Biochemist: The target is Dirigent protein 4 from Arabidopsis thaliana: EYFSETRPITPKQLVVTNLHFFFHDTLTAPNPSAILIAKPTHTRGDNDSSPSPFGSLFALDDPLTVGPDPKSEKIGNARGMYVSSGKHVPTLTMYVDFGFTSGKFNGSSIAVFSRNTITEKEREVAVVGGRGRFRMARGVAQLNTYYVNLTNGDAIVEYNVTLYHY

The starting nanobody is: QVQLVESGGALVQPGGSLRLSCAASGFTSSLLVYRWYRQAPGKEREWVAAILLSLDMTTYEDSVKGRFTISRDDARNTVYLQMNSLKPEDTAVYYCAASSWPGGGGSSGRDDYDHWGQGTQVTVSS

Predicted complex (target, then binder):
Amino acid sequence: EYFSETRPITPKQLVVTNLHFFFHDTLTAPNPSAILIAKPTHTRGDNDSSPSPFGSLFALDDPLTVGPDPKSEKIGNARGMYVSSGKHVPTLTMYVDFGFTSGKFNGSSIAVFSRNTITEKEREVAVVGGRGRFRMARGVAQLNTYYVNLTNGDAIVEYNVTLYHY
Amino acid sequence: QVQLVESGGALVQPGGSLRLSCAASGFTSSLLVYRWYRQAPGKEREWVAAILLSLDMTTYEDSVKGRFTISRDDARNTVYLQMNSLKPEDTAVYYCAASSWPGGGGSSGRDDYDHWGQGTQVTVSS
Repeated sequence: EYFSETRPITPKQLVVTNLHFFFHDTLTAPNPSAILIAKPTHTRGDNDSSPSPFGSLFALDDPLTVGPDPKSEKIGNARGMYVSSGKHVPTLTMYVDFGFTSGKFNGSSIAVFSRNTITEKEREVAVVGGRGRFRMARGVAQLNTYYVNLTNGDAIVEYNVTLYHY
Repeated sequence: QVQLVESGGALVQPGGSLRLSCAASGFTSSLLVYRWYRQAPGKEREWVAAILLSLDMTTYEDSVKGRFTISRDDARNTVYLQMNSLKPEDTAVYYCAASSWPGGGGSSGRDDYDHWGQGTQVTVSS
């Protein structure tokens, strides 16, 4: 039998932290921040032999910045993966750690595991946890697509995050 | 399977206008981006314009900006290229392409996800 212990706790004061930053997803050579690591070889559907991004898996190490200009102050990296999980409507599922490398929250991170409805300019993703200063965090991030390059798919997404933690 | 059919190509005089159509059929709800390309005789195919359907965002190649407009009709599953102030150098076969992804993942490129039509001829001459 494994060890376990349960006891009541006194409630701690919950605080709200708001974060704002820009997320840069670069798919193009020579220096992509997101790369394809697996894709299905089989096409979708019975009579559809066309290739499809559904089922494609990407690894990412995307910079986070204070402003939308890629040259603005870098404050961290988003690291993890996303999978194209919409069979008929383009949808990503994100599994991404947003780590901060400067400022008040240097060394802390928030965890996102969520559907990302990339067909919507504005959408939300769930914050399901955190590390360091954000231990036990829960919250929501409001995403706004700031820029998309339609020839190559590079994107900049604005994040407004509301975190509840102790 | 997605199928794309271009139409509207014609012979026109310099300064004239045409509207090309790209009608899509099949599993069109998976399509995110439409692009127009053109290929003049003896030249490489070149990109002309693109539209991201979900955000209604458009971009154009520099030589056509202000003269060409890409638009859509969701009820008909059709994307248009309105071409104004046509010049002889606009003479080409125009192709419509559609993709479920706005770009490709690194080395595989976006071409792995594109569907193409057969093309429609536009000729601009006196």

Structural biologist: Every structure here is a computed model, and every binding outcome a prediction rather than a measurement.

Biochemist: Numbering sequentially along each chain, what does binder Ser30 to Asn in CDR1 do?

Structural biologist: The predicted effect is neutral. Serine grazes target His88 and Pro90, while asparagine rests against both and forms a backbone hydrogen bond with His88. Despite this, the starting design remains the template, our best so far.

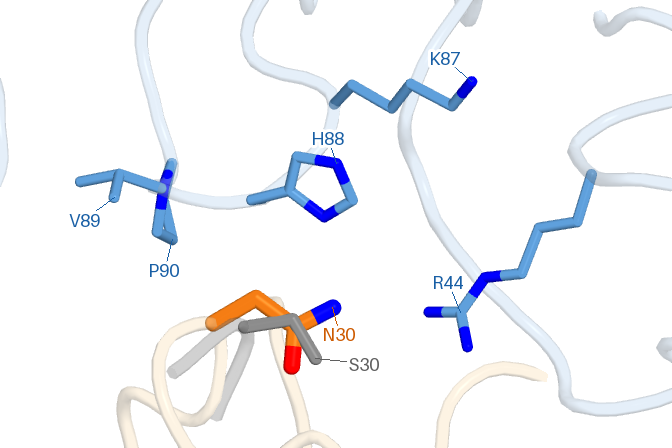
Ser30 to Asn, with the old side chain gray, the new one orange and target residues, including His88 and Pro90, blue. Here and below, any dashes link polar atoms that lie close in one sampled model; the discussion ignores those that don't recur across predictions.

Biochemist: And Ser100 to Arg in CDR3?

Structural biologist: That is expected to enhance affinity greatly. Serine lies against target Pro53; in a shifted pose, arginine meets target Pro90 and hydrogen-bonds to the backbone of Gly86 and Lys87. Its long reach and hydrogen-bond donors probably suit this loop. This mutant becomes the template.

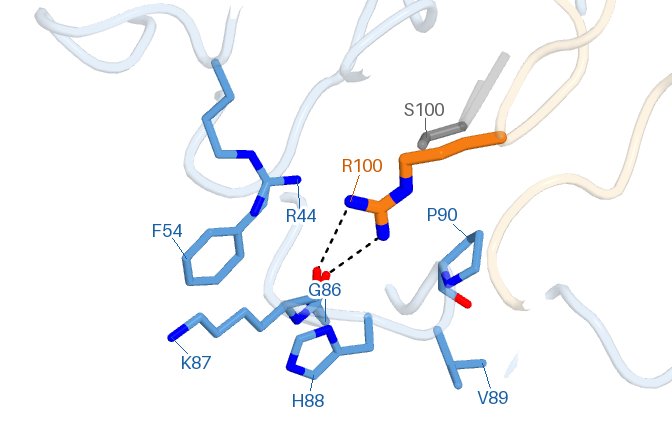
Ser100 to Arg beside target Gly86, Lys87 and Pro90.

Biochemist: What about Leu31 to Phe, Arg100 to Ser and Pro102 to Phe together?

Structural biologist: The mutant ranks far worse and has no reliable pose. Leu31 had no stable contact, but Arg100 bonded to the target backbone and Pro102 touched target Val148 and Leu150. No single edit can take the blame.

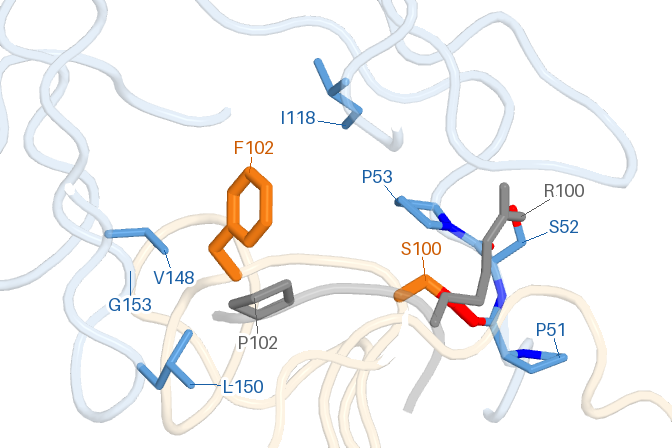
Arg100 to Ser and Pro102 to Phe, with target Pro53, Val148 and Leu150.

Biochemist: Thr59 to Asn, in CDR2?

Structural biologist: It ranks about the same. Both residues contact target Leu150. Asparagine adds a hydrogen bond to its backbone, perhaps merely replacing one to water, and the template keeps threonine.

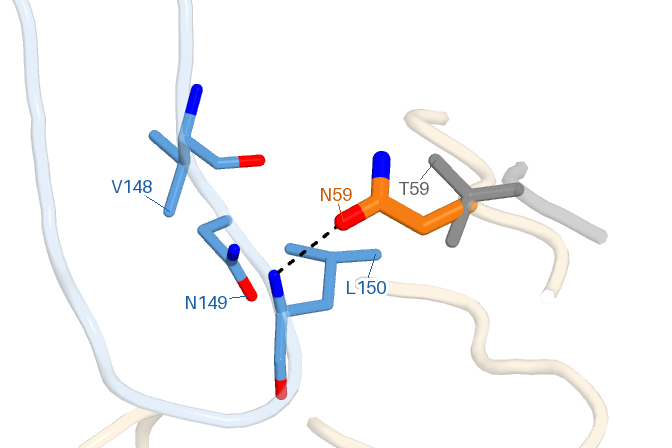
Thr59 to Asn near target Val148, Asn149 and Leu150.

Biochemist: How does Arg110 to Leu in CDR3 fare?

Structural biologist: Predicted affinity is essentially unchanged. The pose moves, but neither side chain consistently reaches the target, and the edit is not kept.

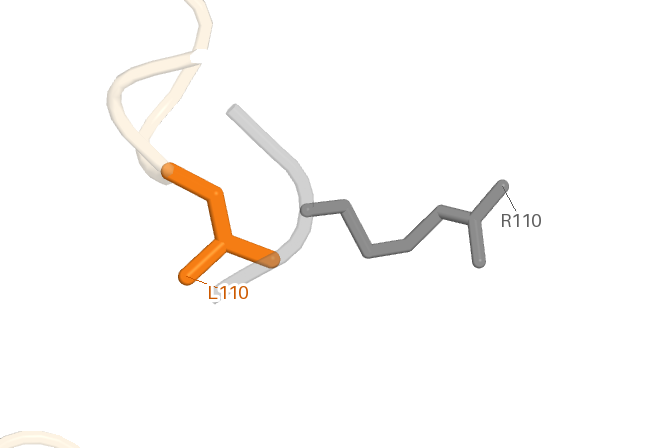
Arg110 to Leu, with the old binder overlaid on the new pose.

Biochemist: And Val33 to Leu in CDR1?

Structural biologist: The predicted effect is slightly positive, giving a new template. Either residue only brushes target Leu150, so the benefit may be indirect. As the pose adjusts, binder Ser30 settles against target His88, while binder Arg35 loses its hydrogen bond to Leu150.

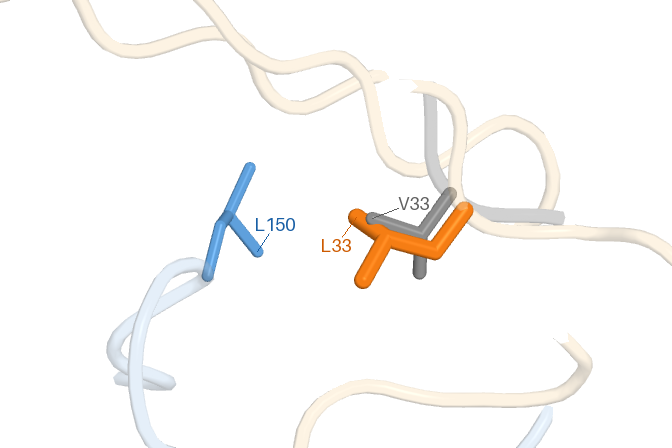
Val33 to Leu beside target Leu150.

Biochemist: What does Ser30 to Asn do on this template?

Structural biologist: It ranks level, so serine stays. Asparagine loosens serine's contact with target His88, while binder Arg100 gains a hydrogen bond to that residue's backbone, possibly compensating.

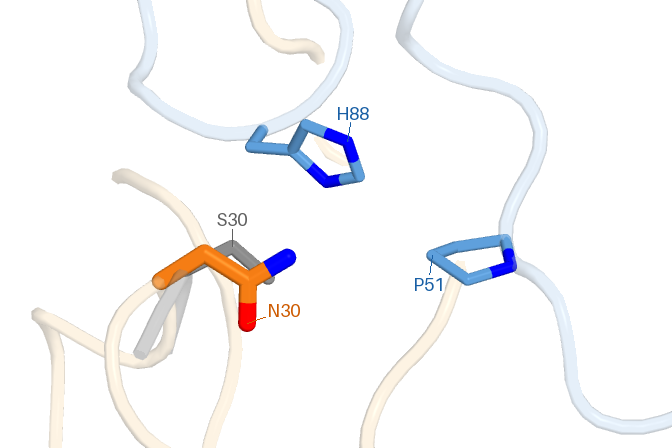
Ser30 to Asn with target Pro51 and His88.

Biochemist: Leu55 to Lys, in CDR2?

Structural biologist: That is predicted to destabilize the complex severely. Leucine lies along target Glu120 and Lys121. Lysine hydrogen-bonds to the Glu120 backbone but brings its positive charge near target Arg123. Repulsion and lost packing plausibly outweigh the new bond.

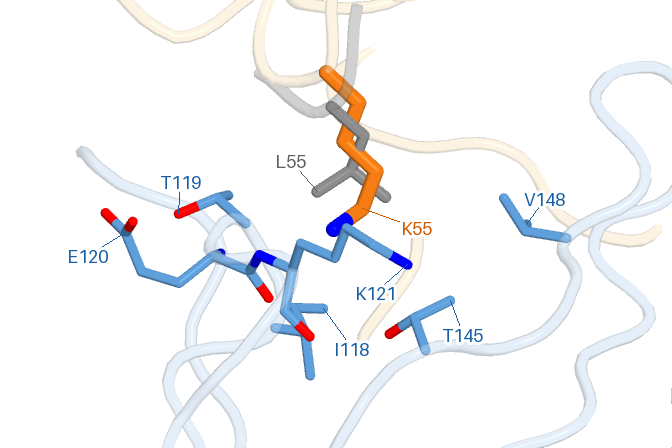
Leu55 to Lys near target Glu120, Lys121 and Thr145.

Biochemist: What about Arg110 to Tyr?

Structural biologist: Affinity is expected to stay similar. Arginine had no lasting partner, whereas tyrosine nestles among target Pro53, Pro90, Leu92 and Ile118, hydrogen-bonding to Ser84 and the Thr91 backbone. However, binder Ser30 and Met57 lose contacts as the pose moves, which may cancel the gain. The template stands.

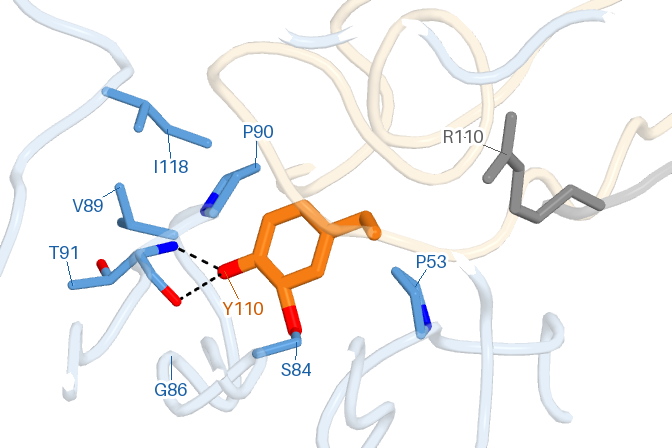
Arg110 to Tyr among target Pro53, Ser84 and Pro90, with the old binder overlaid on the new pose.

Biochemist: And Arg35 to His, Gly104 to Leu and Arg110 to Leu?

Structural biologist: This is a better predicted binder, and all three edits enter the template. In CDR1, His35 rests on target Thr151, which arginine only skimmed. In CDR3, Leu104 meets target Pro53 and hydrogen-bonds through its backbone to target Ser56, where glycine had no stable contact. Leu110 stays unengaged and was neutral alone, so the other two seem likelier contributors, though neither is isolated.

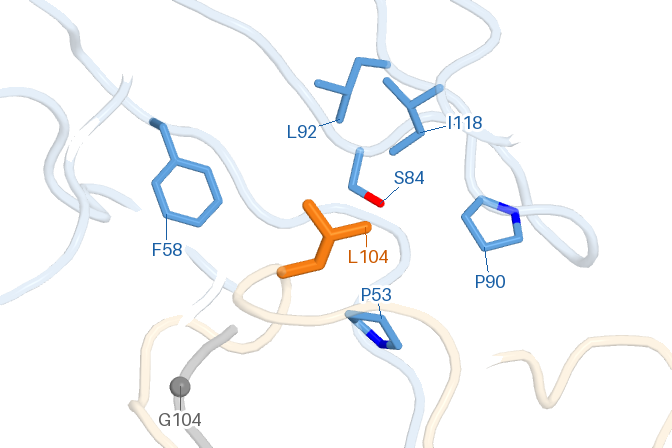
Gly104 to Leu near target Pro53, Phe58 and Leu92, with the old binder overlaid on the new pose.

Biochemist: Gly109 to Leu, also in CDR3?

Structural biologist: The predicted effect is negative. Unlike glycine, leucine reaches target Thr151, but binder Tyr113 loses target Pro51. The contacts don't clearly explain the result; the loop may need glycine's flexibility.

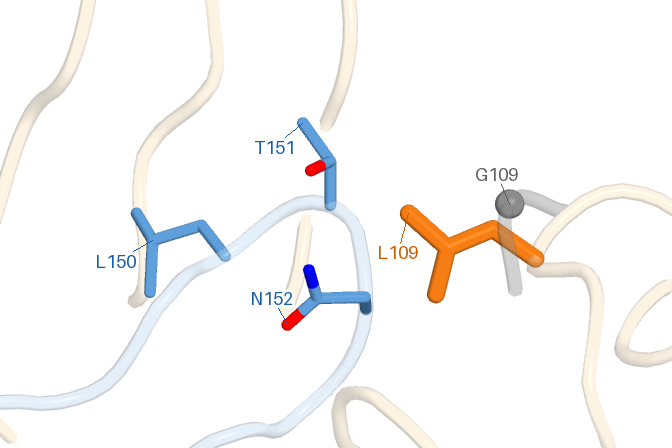
Gly109 to Leu beside target Leu150, Thr151 and Asn152.

Biochemist: How about Leu33 to Val, Met57 to Arg and Arg100 to Ser?

Structural biologist: Together they are expected to reduce affinity sharply. Position 33 still only grazes the target. In CDR2, Met57's contact with target Val148 gives way to a positive charge near target Lys121. Ser100 bonds to the target backbone at Pro51 instead of Gly86 and Lys87. Both repulsion and the lost bonds could contribute.

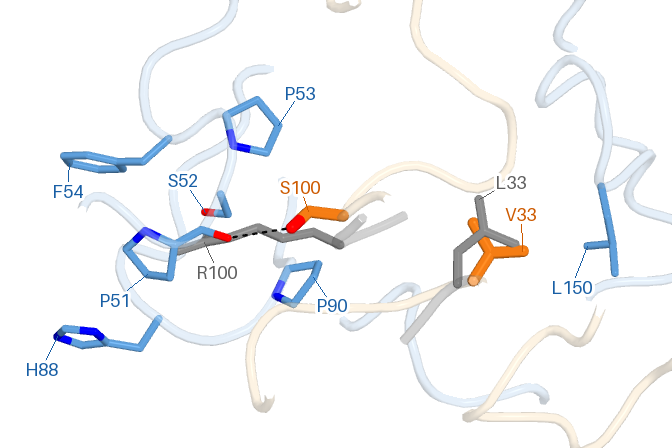
Arg100 to Ser and Leu33 to Val, with target Pro51, His88 and Leu150.

Biochemist: And Leu53 to Thr, Arg100 to Ser and Leu104 to Gly?

Structural biologist: The mutant ranks about the same and isn't kept. Binder position 53 has no steady contact either way, and Ser100 and Gly104 hardly reach the target. In the altered pose, however, binder Thr28 and Ser29 hydrogen-bond to target His88 and Lys87, so CDR1 may take over the loop Arg100 held.

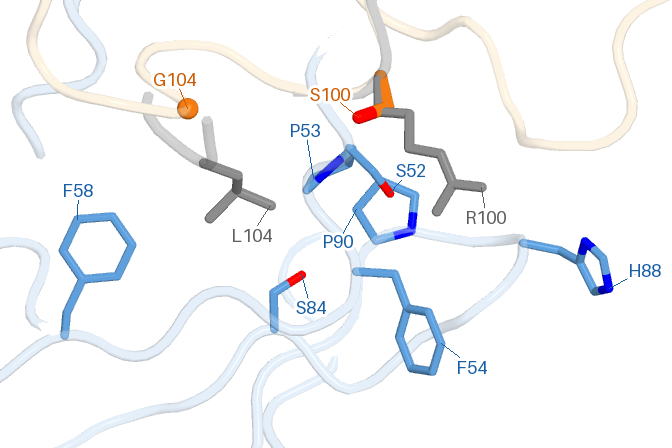
Arg100 to Ser and Leu104 to Gly, with target Pro53, Phe58 and Pro90.

Biochemist: What does Leu55 to Asp do?

Structural biologist: It makes a much poorer predicted binder, with no trustworthy pose. Leucine's packing against target Glu120 and Lys121 apparently cannot be replaced by a charge of either sign.

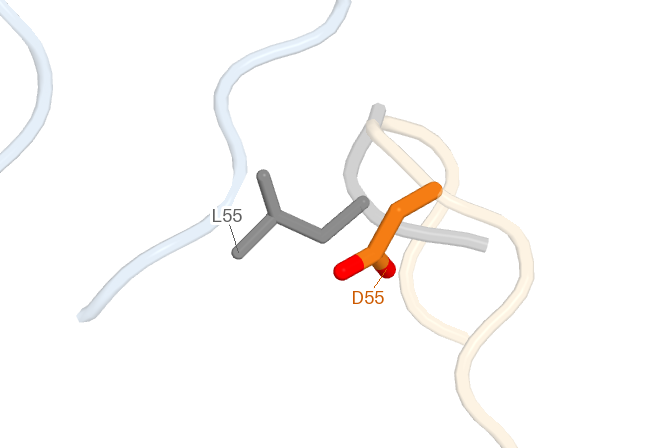
Leu55 to Asp, with the old binder overlaid on the new pose.

Biochemist: His35 to Thr, Leu52 to Tyr and Tyr113 to Asp?

Structural biologist: The predicted effect is strongly negative. In the template, these residues touch target Thr151, Leu150 and the Pro51–Ser52 pair, respectively. All three CDRs change and the mutant cannot be placed reliably, so the cause is unresolved.

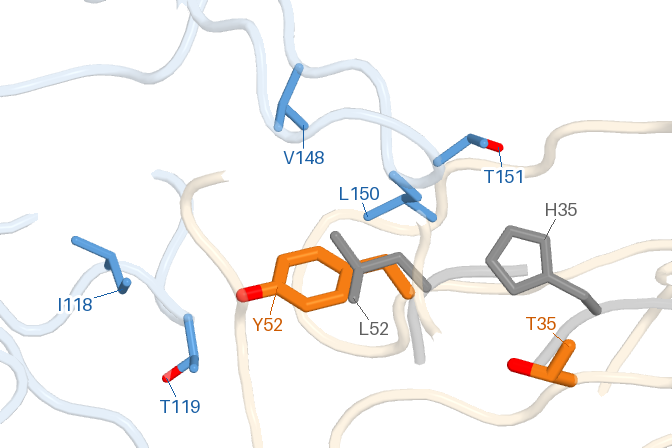
Leu52 to Tyr and His35 to Thr near target Leu150 and Thr151.

Biochemist: What about Leu33 to Val, His35 to Arg and Arg100 to Ser?

Structural biologist: That ranks far worse. Val33 loses a faint contact, and Arg35 trades packing on target Thr151 for a bond to the Leu150 backbone. Ser100 keeps target Pro53 but lacks arginine's hydrogen bonds. Binder Leu32 and Trp101 also leave target Pro90, suggesting a looser hold on that loop.

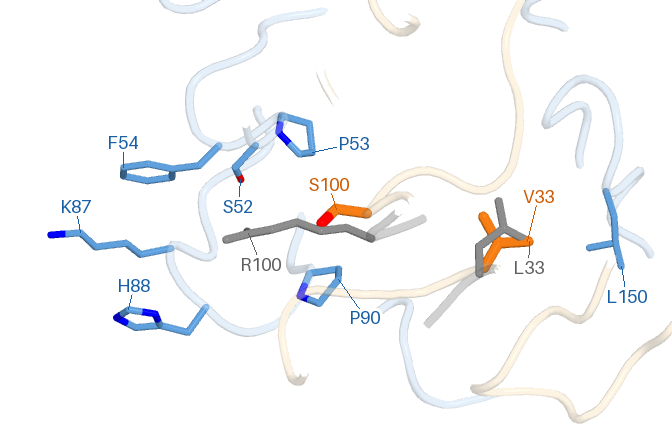
Arg100 to Ser and Leu33 to Val, with target Pro53, Lys87 and Leu150.

Biochemist: And Leu55 to Met?

Structural biologist: It is expected to reduce affinity. Methionine touches target Thr145 instead of Glu120 and Lys121. It too is nonpolar, so leucine's branched shape probably matters.

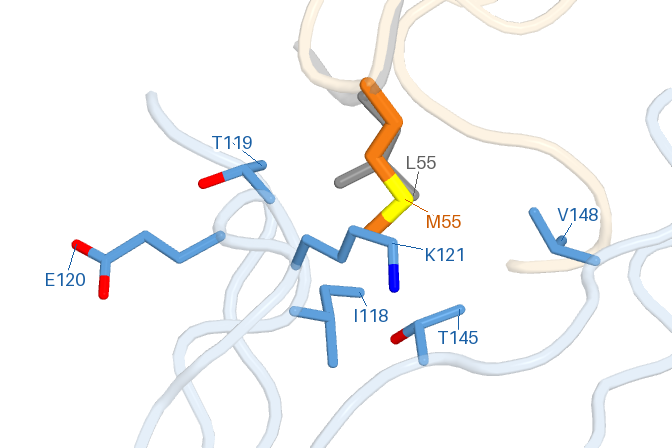
Leu55 to Met among target Glu120, Lys121 and Thr145.

Biochemist: How do Leu55 to Lys, Trp101 to Asn and Gly106 to Lys fare?

Structural biologist: They are predicted to destabilize the complex greatly, and no dependable pose emerges. Trp101 covered target Pro90, Ile118 and Thr119, while Gly106 brushed target Leu36 and Phe58. Lys55 alone was already very unfavorable, so the cost of the other edits is unknown.

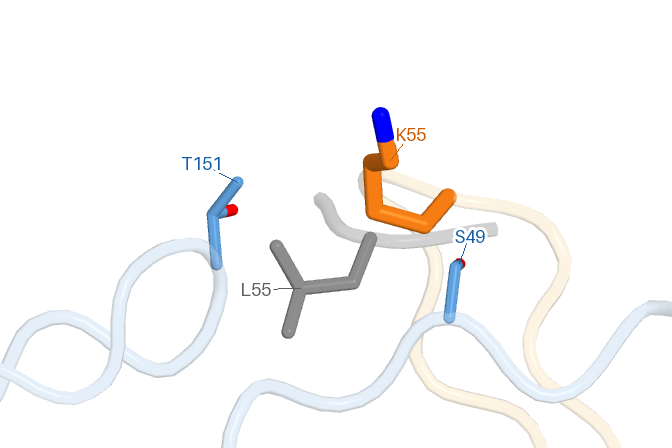
Leu55 to Lys with target Ser49 and Thr151, the old binder overlaid on the new pose.

Biochemist: Which design is best overall?

Structural biologist: The template carrying Val33 to Leu, Arg35 to His, Ser100 to Arg, Gly104 to Leu and Arg110 to Leu. It ranks far better than the start, with a confidently modelled interface.

Its sequence is: QVQLVESGGALVQPGGSLRLSCAASGFTSSLLLYHWYRQAPGKEREWVAAILLSLDMTTYEDSVKGRFTISRDDARNTVYLQMNSLKPEDTAVYYCAASRWPGLGGSSGLDDYDHWGQGTQVTVSS

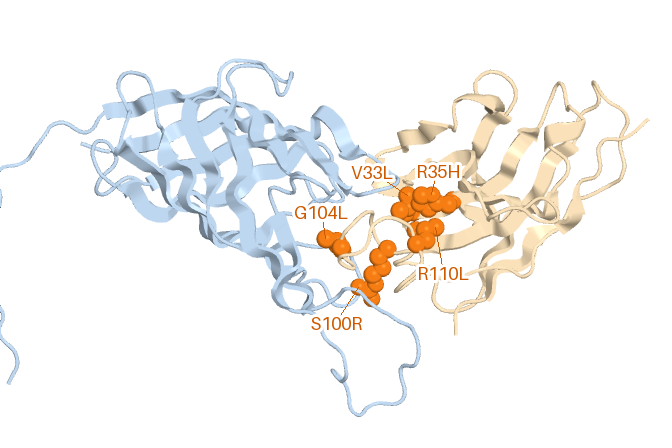
The whole complex, with the target pale blue, the binder pale orange and side chains differing from the start as orange spheres.

Biochemist: So what does this target want from a binder?

Structural biologist: The predictions favor nonpolar packing combined with hydrogen bonds to the target's loop backbone. The clearest gain is arginine at binder position 100, reaching target Gly86 and Lys87, although one rearranged mutant manages without it. Nearby, the binder's aromatic Trp101 covers target Pro90 and Ile118, while binder Leu104 and Tyr113 line the target's Pro51–Pro53 stretch. Binder Ala50, Leu52, Thr59 and Pro102 surround target Leu150 with uncharged side chains, and the rings of binder His35 and Trp47 meet target Thr151. Most of these are not tested singly.

In the binder, the predictions also favor keeping leucine at 55 and glycine at 109, while 30, 59 and 110 tolerate the substitutions tried. They argue against either charge at 55, and against adding contacts for their own sake, since a new one can come at the expense of others.